Client: The target is a DUF3343 domain-containing protein from Clostridium: MAYYNNDNKEYIVVFQSYNGAIYLYNKLLRERCKAEIISTPCRISAGCTQSIKFKCEYMDIVQKNLKLYNIPIKGIYEIVKSNKRFNYVKIM

The starting binder is this nanobody: QVQLQESGGGLVQPGGSLRLSCAASGTTISNKIMGWYRQAPGKERELVASISSVDMLNYAESVEGRFTISRDNVKNTLYLQMNSLKPEDTAMYYCRDFKRNSWGQGTQVTVSS

Consultant: All structures and binding outcomes discussed here are computed predictions, not measurements.

Client: Numbering sequentially along each chain, what happens with binder Arg96 to Trp? This CDR3 arginine forms a salt bridge with target Glu78 but lies near the like-charged Lys9.

Consultant: Predicted affinity falls, so Arg96 stays. The design has no reliable pose to inspect, but losing the salt bridge plausibly costs more than relieving the repulsion gains.

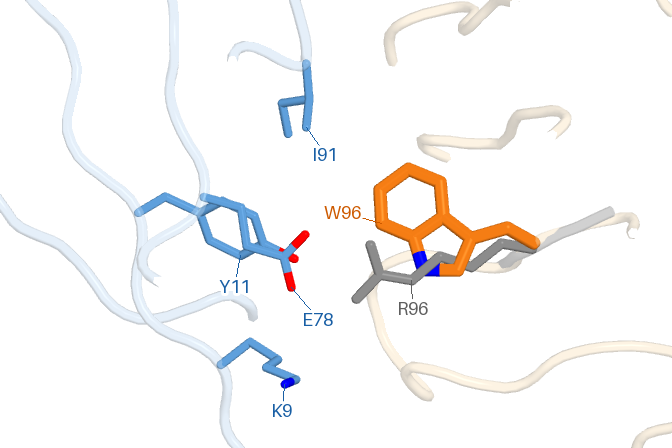
Arg96 to Trp, overlaid on the parent's pose, with the old side chain gray, the new one orange, and target Lys9, Tyr11, Glu78 and Ile91 blue. Each close-up shows one of several predicted models, with close polar atoms joined by dashes; some don't hold up in repeat predictions, and the text doesn't count them.

Client: And Arg100 to Ser, where CDR3 grazes target Asn6?

Consultant: It is predicted to be harmless, but brings no gain and is not kept. Serine brushes target Tyr4 and Asn6, and binder Lys99 settles against target Cys56. The arginine probably contributes little.

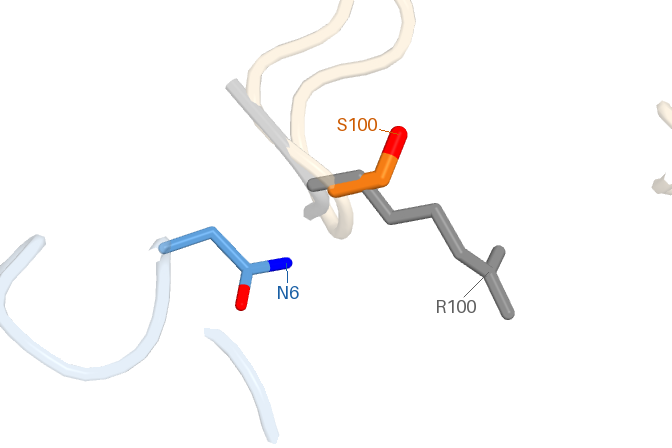
Arg100 to Ser beside target Asn6.

Client: Ser50 in CDR2 hydrogen-bonds to the backbone of target Ile91. What about Ser50 to Pro?

Consultant: That design underperforms in silico and is dropped. No dependable pose emerges. Proline lacks the hydroxyl for that bond and may also distort the binder's strand.

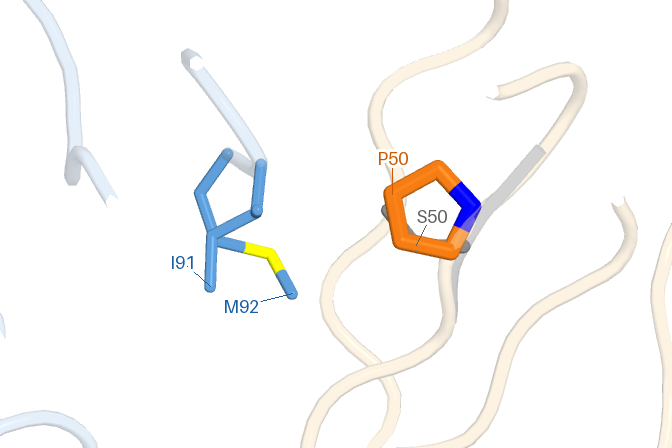
Ser50 to Pro near target Ile91 and Met92.

Client: How does Lys99 to Ser fare? This CDR3 lysine only skims target Asn6, Cys56 and Asp60.

Consultant: Predicted affinity rises sharply, and this becomes the parent sequence. Ser99 rests against Met59 and hydrogen-bonds to Asp60 on the target's helix. Binder Lys32 gains a salt bridge to Asp60, while binder Ile33 and Ser53 meet target Met59 and Gln63, respectively. The shorter side chain probably lets the loops sit closer to the helix.

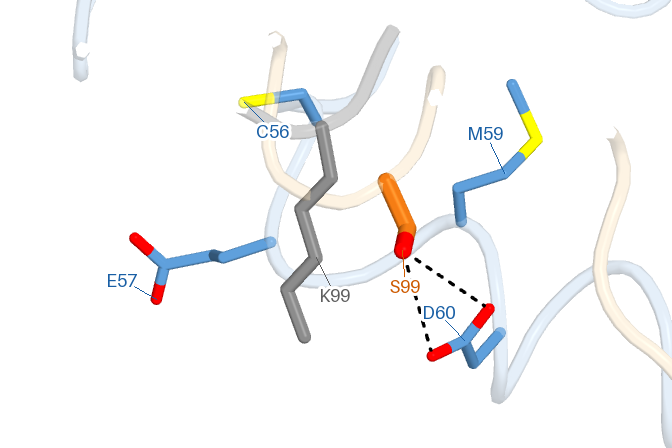
Lys99 to Ser with target Cys56, Glu57, Met59 and Asp60.

Client: What about Ser50 to Ile, again replacing the serine bonded to target Ile91's backbone?

Consultant: It is predicted to impair binding severely, so Ser50 stays. Again the binder cannot be placed with confidence. Both replacements remove the hydroxyl, suggesting that this spot needs a small hydrogen-bonding side chain.

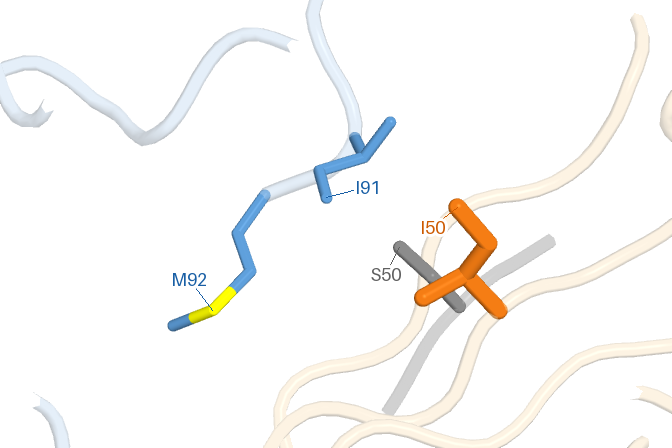
Ser50 to Ile near target Ile91 and Met92.

Client: Val54 in CDR2 leans on target Lys67. What does Val54 to Gly do?

Consultant: Predicted affinity holds about level, and the parent sequence stands. Glycine makes no lasting target contact, so the valine's contact seems dispensable.

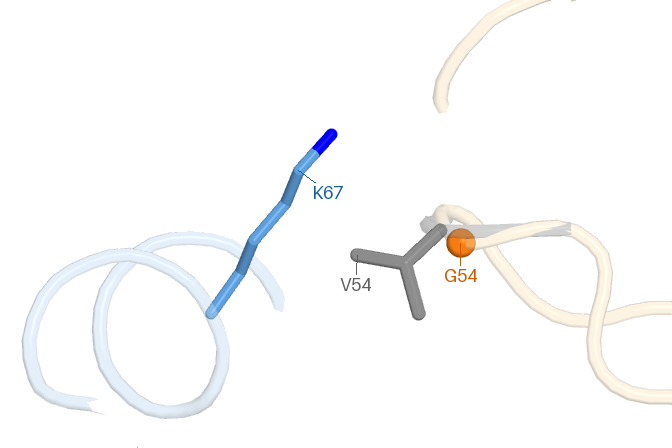
Val54 to Gly beside target Lys67.

Client: And Ser52 to Met? In the parent sequence, this CDR2 serine lies against target Met92.

Consultant: The edit is predicted to be helpful and is carried forward. Met52 touches target Gln63 as well as Met92, and its backbone hydrogen-bonds to Lys67. Binder Asn31 gains a backbone bond to Gln63. The longer side chain may fill spare room, outweighing the costs: binder Ser53 loses its bonds to Gln63, binder Ile33 leaves target Ile91, and binder Arg71 nears the like-charged Lys67.

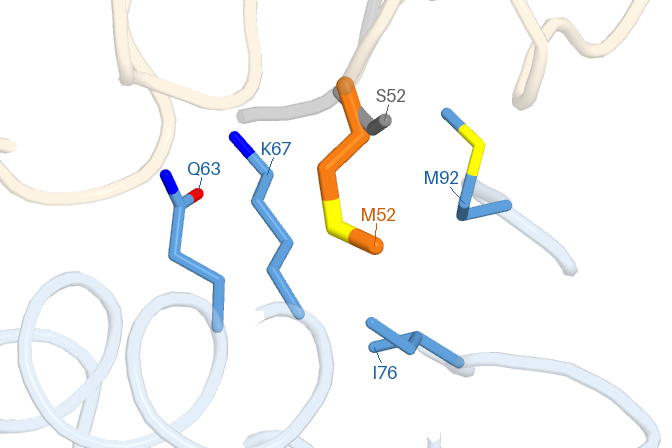
Ser52 to Met among target Gln63, Lys67, Ile76 and Met92.

Client: What about Lys32 to Arg in CDR1 together with Arg96 to Val? The old residues form salt bridges with target Asp60 and Glu78, respectively.

Consultant: The pair is predicted to be harmful and is discarded. Arg32 keeps its bridge, but Val96 has no stable target contact. Binder Phe98 leaves target Tyr11, though binder Asn101 gains a hydrogen bond to target Lys9. Losing the Glu78 bridge is the likelier cause, consistent with the tryptophan result, but these edits are not separated.

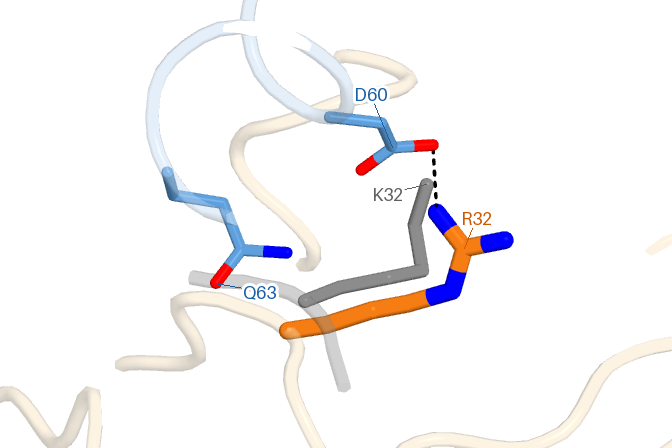
Lys32 to Arg with target Asp60 and Gln63.

Client: Binder Val54 has no persistent target contact in the current parent sequence. How does Val54 to Gly fare here?

Consultant: It is again neutral in silico and is not adopted. Gly54 grazes target Lys67. Binder Ile33 regains target Ile91 and binder Ser53 its backbone bond to Gln63, while binder Met52 reaches target Ile76 but loses its bond to Lys67. These shifts may roughly cancel.

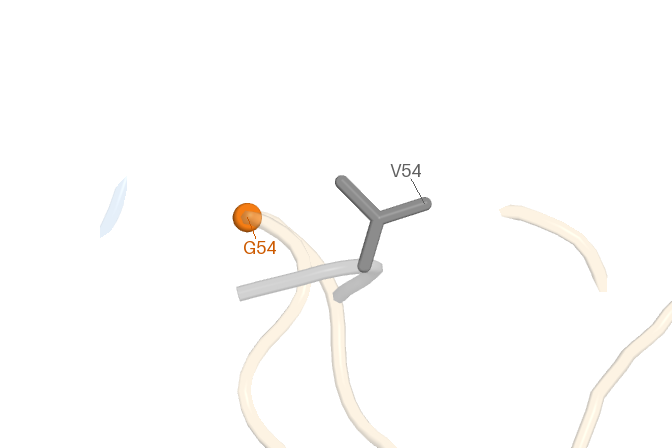
Val54 to Gly, with the old binder overlaid on the new pose and no target residue close enough to draw.

Client: Take Ile33 to Leu in CDR1 with Asn58 to Lys in CDR2. Ile33 touches target Met59, and Asn58 touches target Ile91 and Met92.

Consultant: This design outperforms in silico and becomes the parent sequence. Leu33 spans target Met59, Ile91 and Met92, and its backbone bonds to Gln63. Lys58 keeps the asparagine's contacts and adds target Lys90. Binder Met52 loses its bond to target Lys67, and binder Arg71 no longer sits near that charge. Fuller hydrophobic contact across helix and strand may explain the gain, though neither edit can take sole credit.

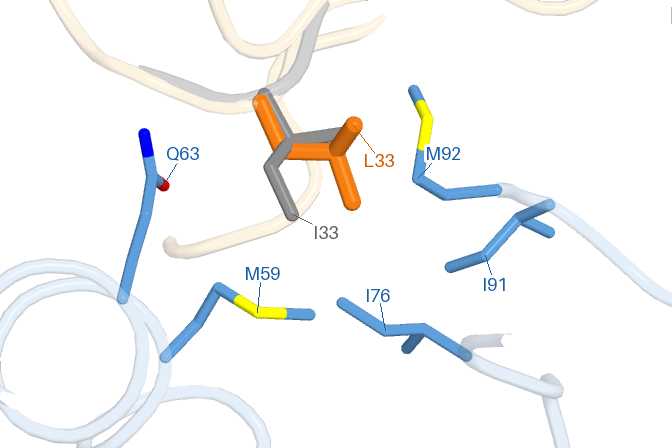
Ile33 to Leu among target Met59, Gln63, Ile76, Ile91 and Met92.

Client: Leu57 in CDR2 just brushes target Met92. Does Leu57 to Thr matter?

Consultant: Predicted binding hardly moves, so leucine remains. Threonine makes the same glancing contact, suggesting a peripheral position.

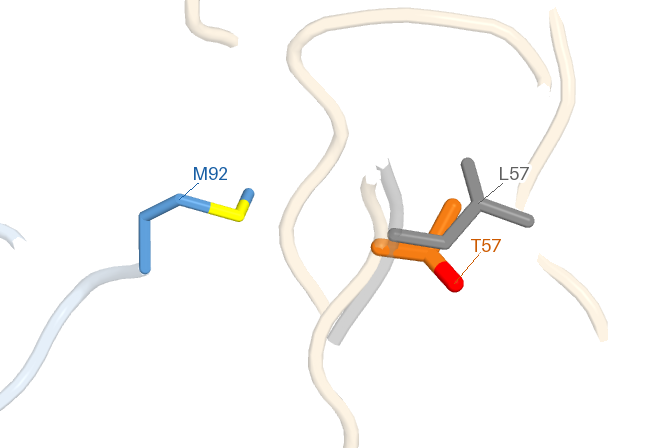
Leu57 to Thr beside target Met92.

Client: And Leu33 to Val with Arg100 to Leu? Leu33 contacts target Met59, Gln63, Ile91 and Met92, while Arg100 skims target Tyr4, Asn5 and Asn6.

Consultant: Together they are predicted to be harmless, but neither is kept. Val33 touches Met59 and Gln63 without reaching Ile91 or Met92, and Leu100 grazes target Cys56. New contacts, from binder Met52 to target Leu66 and binder Arg96 to target Tyr11, may compensate for the shorter reach.

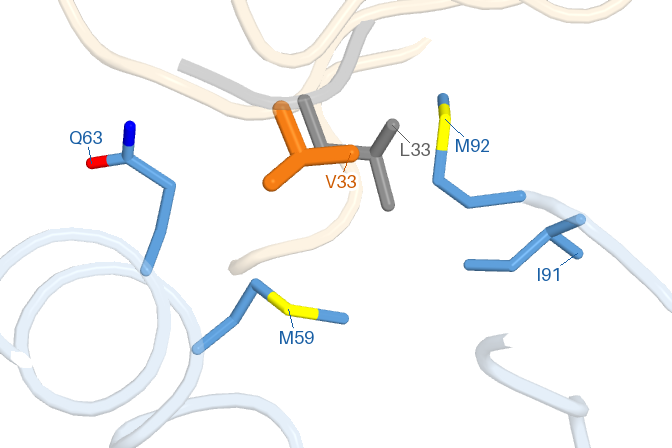
Leu33 to Val with target Met59, Gln63, Ile91 and Met92.

Client: What about Ser53 to Leu? This CDR2 serine now has no consistent partner on the target.

Consultant: Predicted affinity is essentially unchanged, and serine stays. Leu53 lies against target Lys67, but contact with a flexible, charged side chain probably offers little.

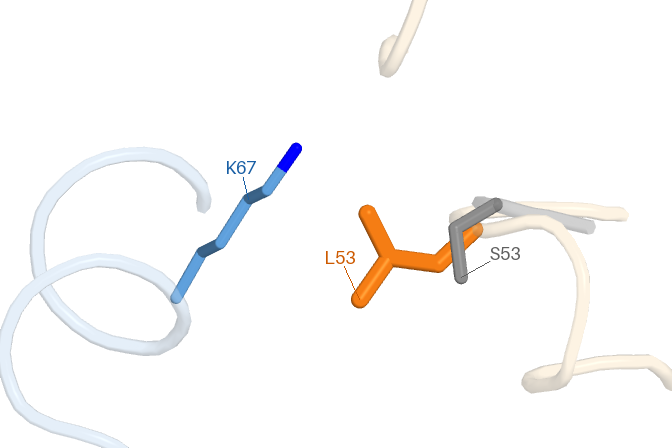
Ser53 to Leu beside target Lys67.

Client: Asn101 in CDR3 rests on target Lys9. What follows from Asn101 to Glu?

Consultant: The design roughly ties with the parent sequence in silico and is set aside. Glu101 touches target Asn8, Lys9 and Cys56 and bonds to Lys9's backbone, while binder Leu33 loses its bond to target Gln63. That loss, or the cost of stripping water from glutamate, may offset the new contacts.

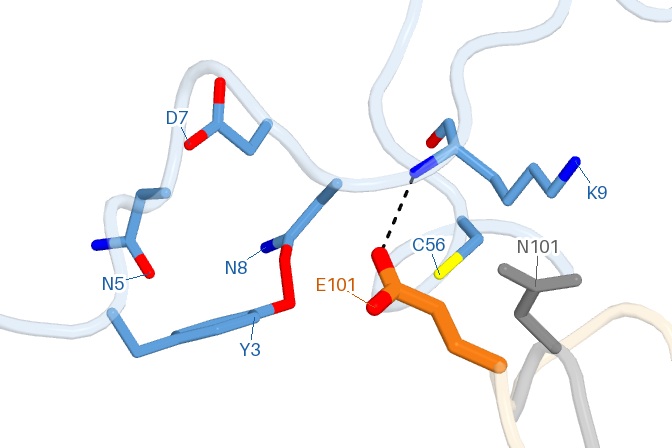
Asn101 to Glu near target residues including Asn8, Lys9 and Cys56.

Client: How about Asn31 to Gly in CDR1 with Met56 to Ile in CDR2? Asn31's backbone bonds to target Gln63, and Met56 touches target Ile73 and Met92.

Consultant: The predicted effect is neutral, and neither is retained. Gly31 bonds through its backbone to target Gln63 and Lys67, so that position probably needs no particular side chain. Ile56 keeps Met92 but loses Ile73.

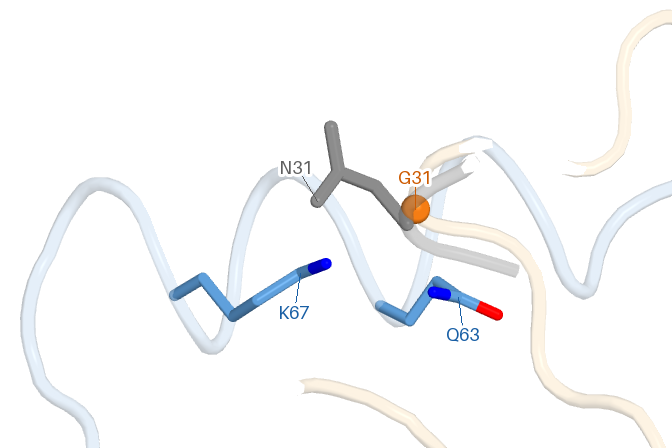
Asn31 to Gly with target Gln63 and Lys67.

Client: And Lys32 to Phe with Arg100 to Asn? Lys32 pairs with target Asp60, while Arg100 lightly touches target Tyr4, Asn5 and Asn6.

Consultant: Predicted affinity falls steeply, and the parent sequence stands. Phe32 puts a nonpolar ring against Asp60, Asn100 makes no sustained contact, and binder Leu33 leaves target Met59. Since other replacements at position 100 are tolerated, the lost salt bridge is the likelier cause, although no design isolates it.

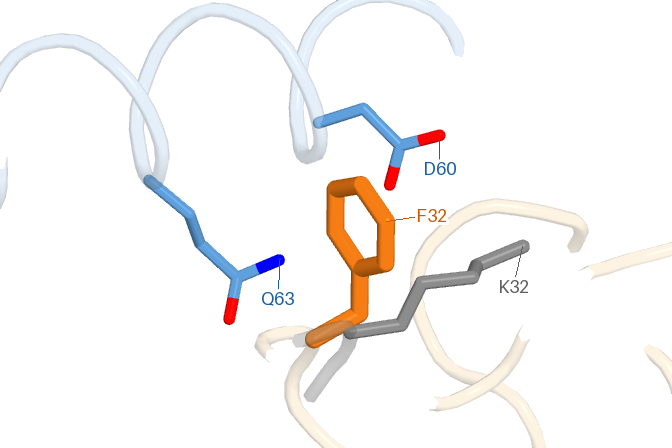
Lys32 to Phe with target Asp60 and Gln63.

Client: Which design is best overall?

Consultant: The one combining Lys99 to Ser, Ser52 to Met, Ile33 to Leu and Asn58 to Lys, which far outperforms the start in silico and has a confidently predicted interface: QVQLQESGGGLVQPGGSLRLSCAASGTTISNKLMGWYRQAPGKERELVASIMSVDMLKYAESVEGRFTISRDNVKNTLYLQMNSLKPEDTAMYYCRDFSRNSWGQGTQVTVSS

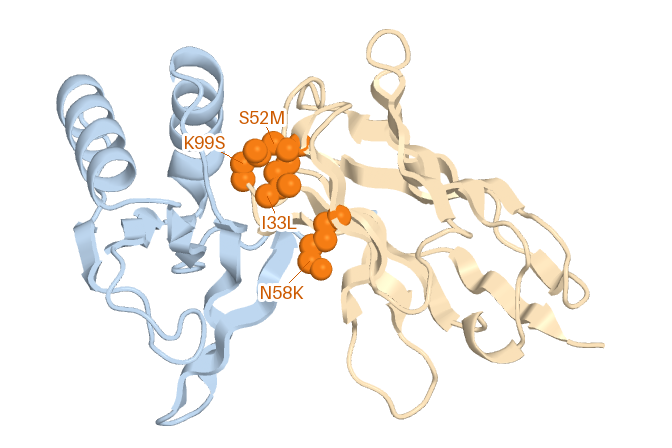
The final complex, with the target pale blue, the binder pale orange and side chains that differ from the start as orange spheres.

Client: So what does this target want from a binder?

Consultant: The predictions favor positive side chains at binder positions 32 and 96, facing target Asp60 and Glu78, and a small hydrogen-bonding residue at 50 for the backbone of target Ile91. At binder position 99, beside the target's helix, they strongly prefer serine to lysine.

They also favor nonpolar cover for target Met59, Ile76, Ile91 and Met92, supplied by binder Leu33, Leu47, Met52, Met56, Phe98 and probably the hydrocarbon stem of Lys58. Binder positions 31, 53, 54, 57, 100 and 101 tolerate the replacements tried, with no clear predicted gain. The edits to avoid are those that remove Ser50's hydroxyl or trade either salt bridge for a hydrophobic side chain.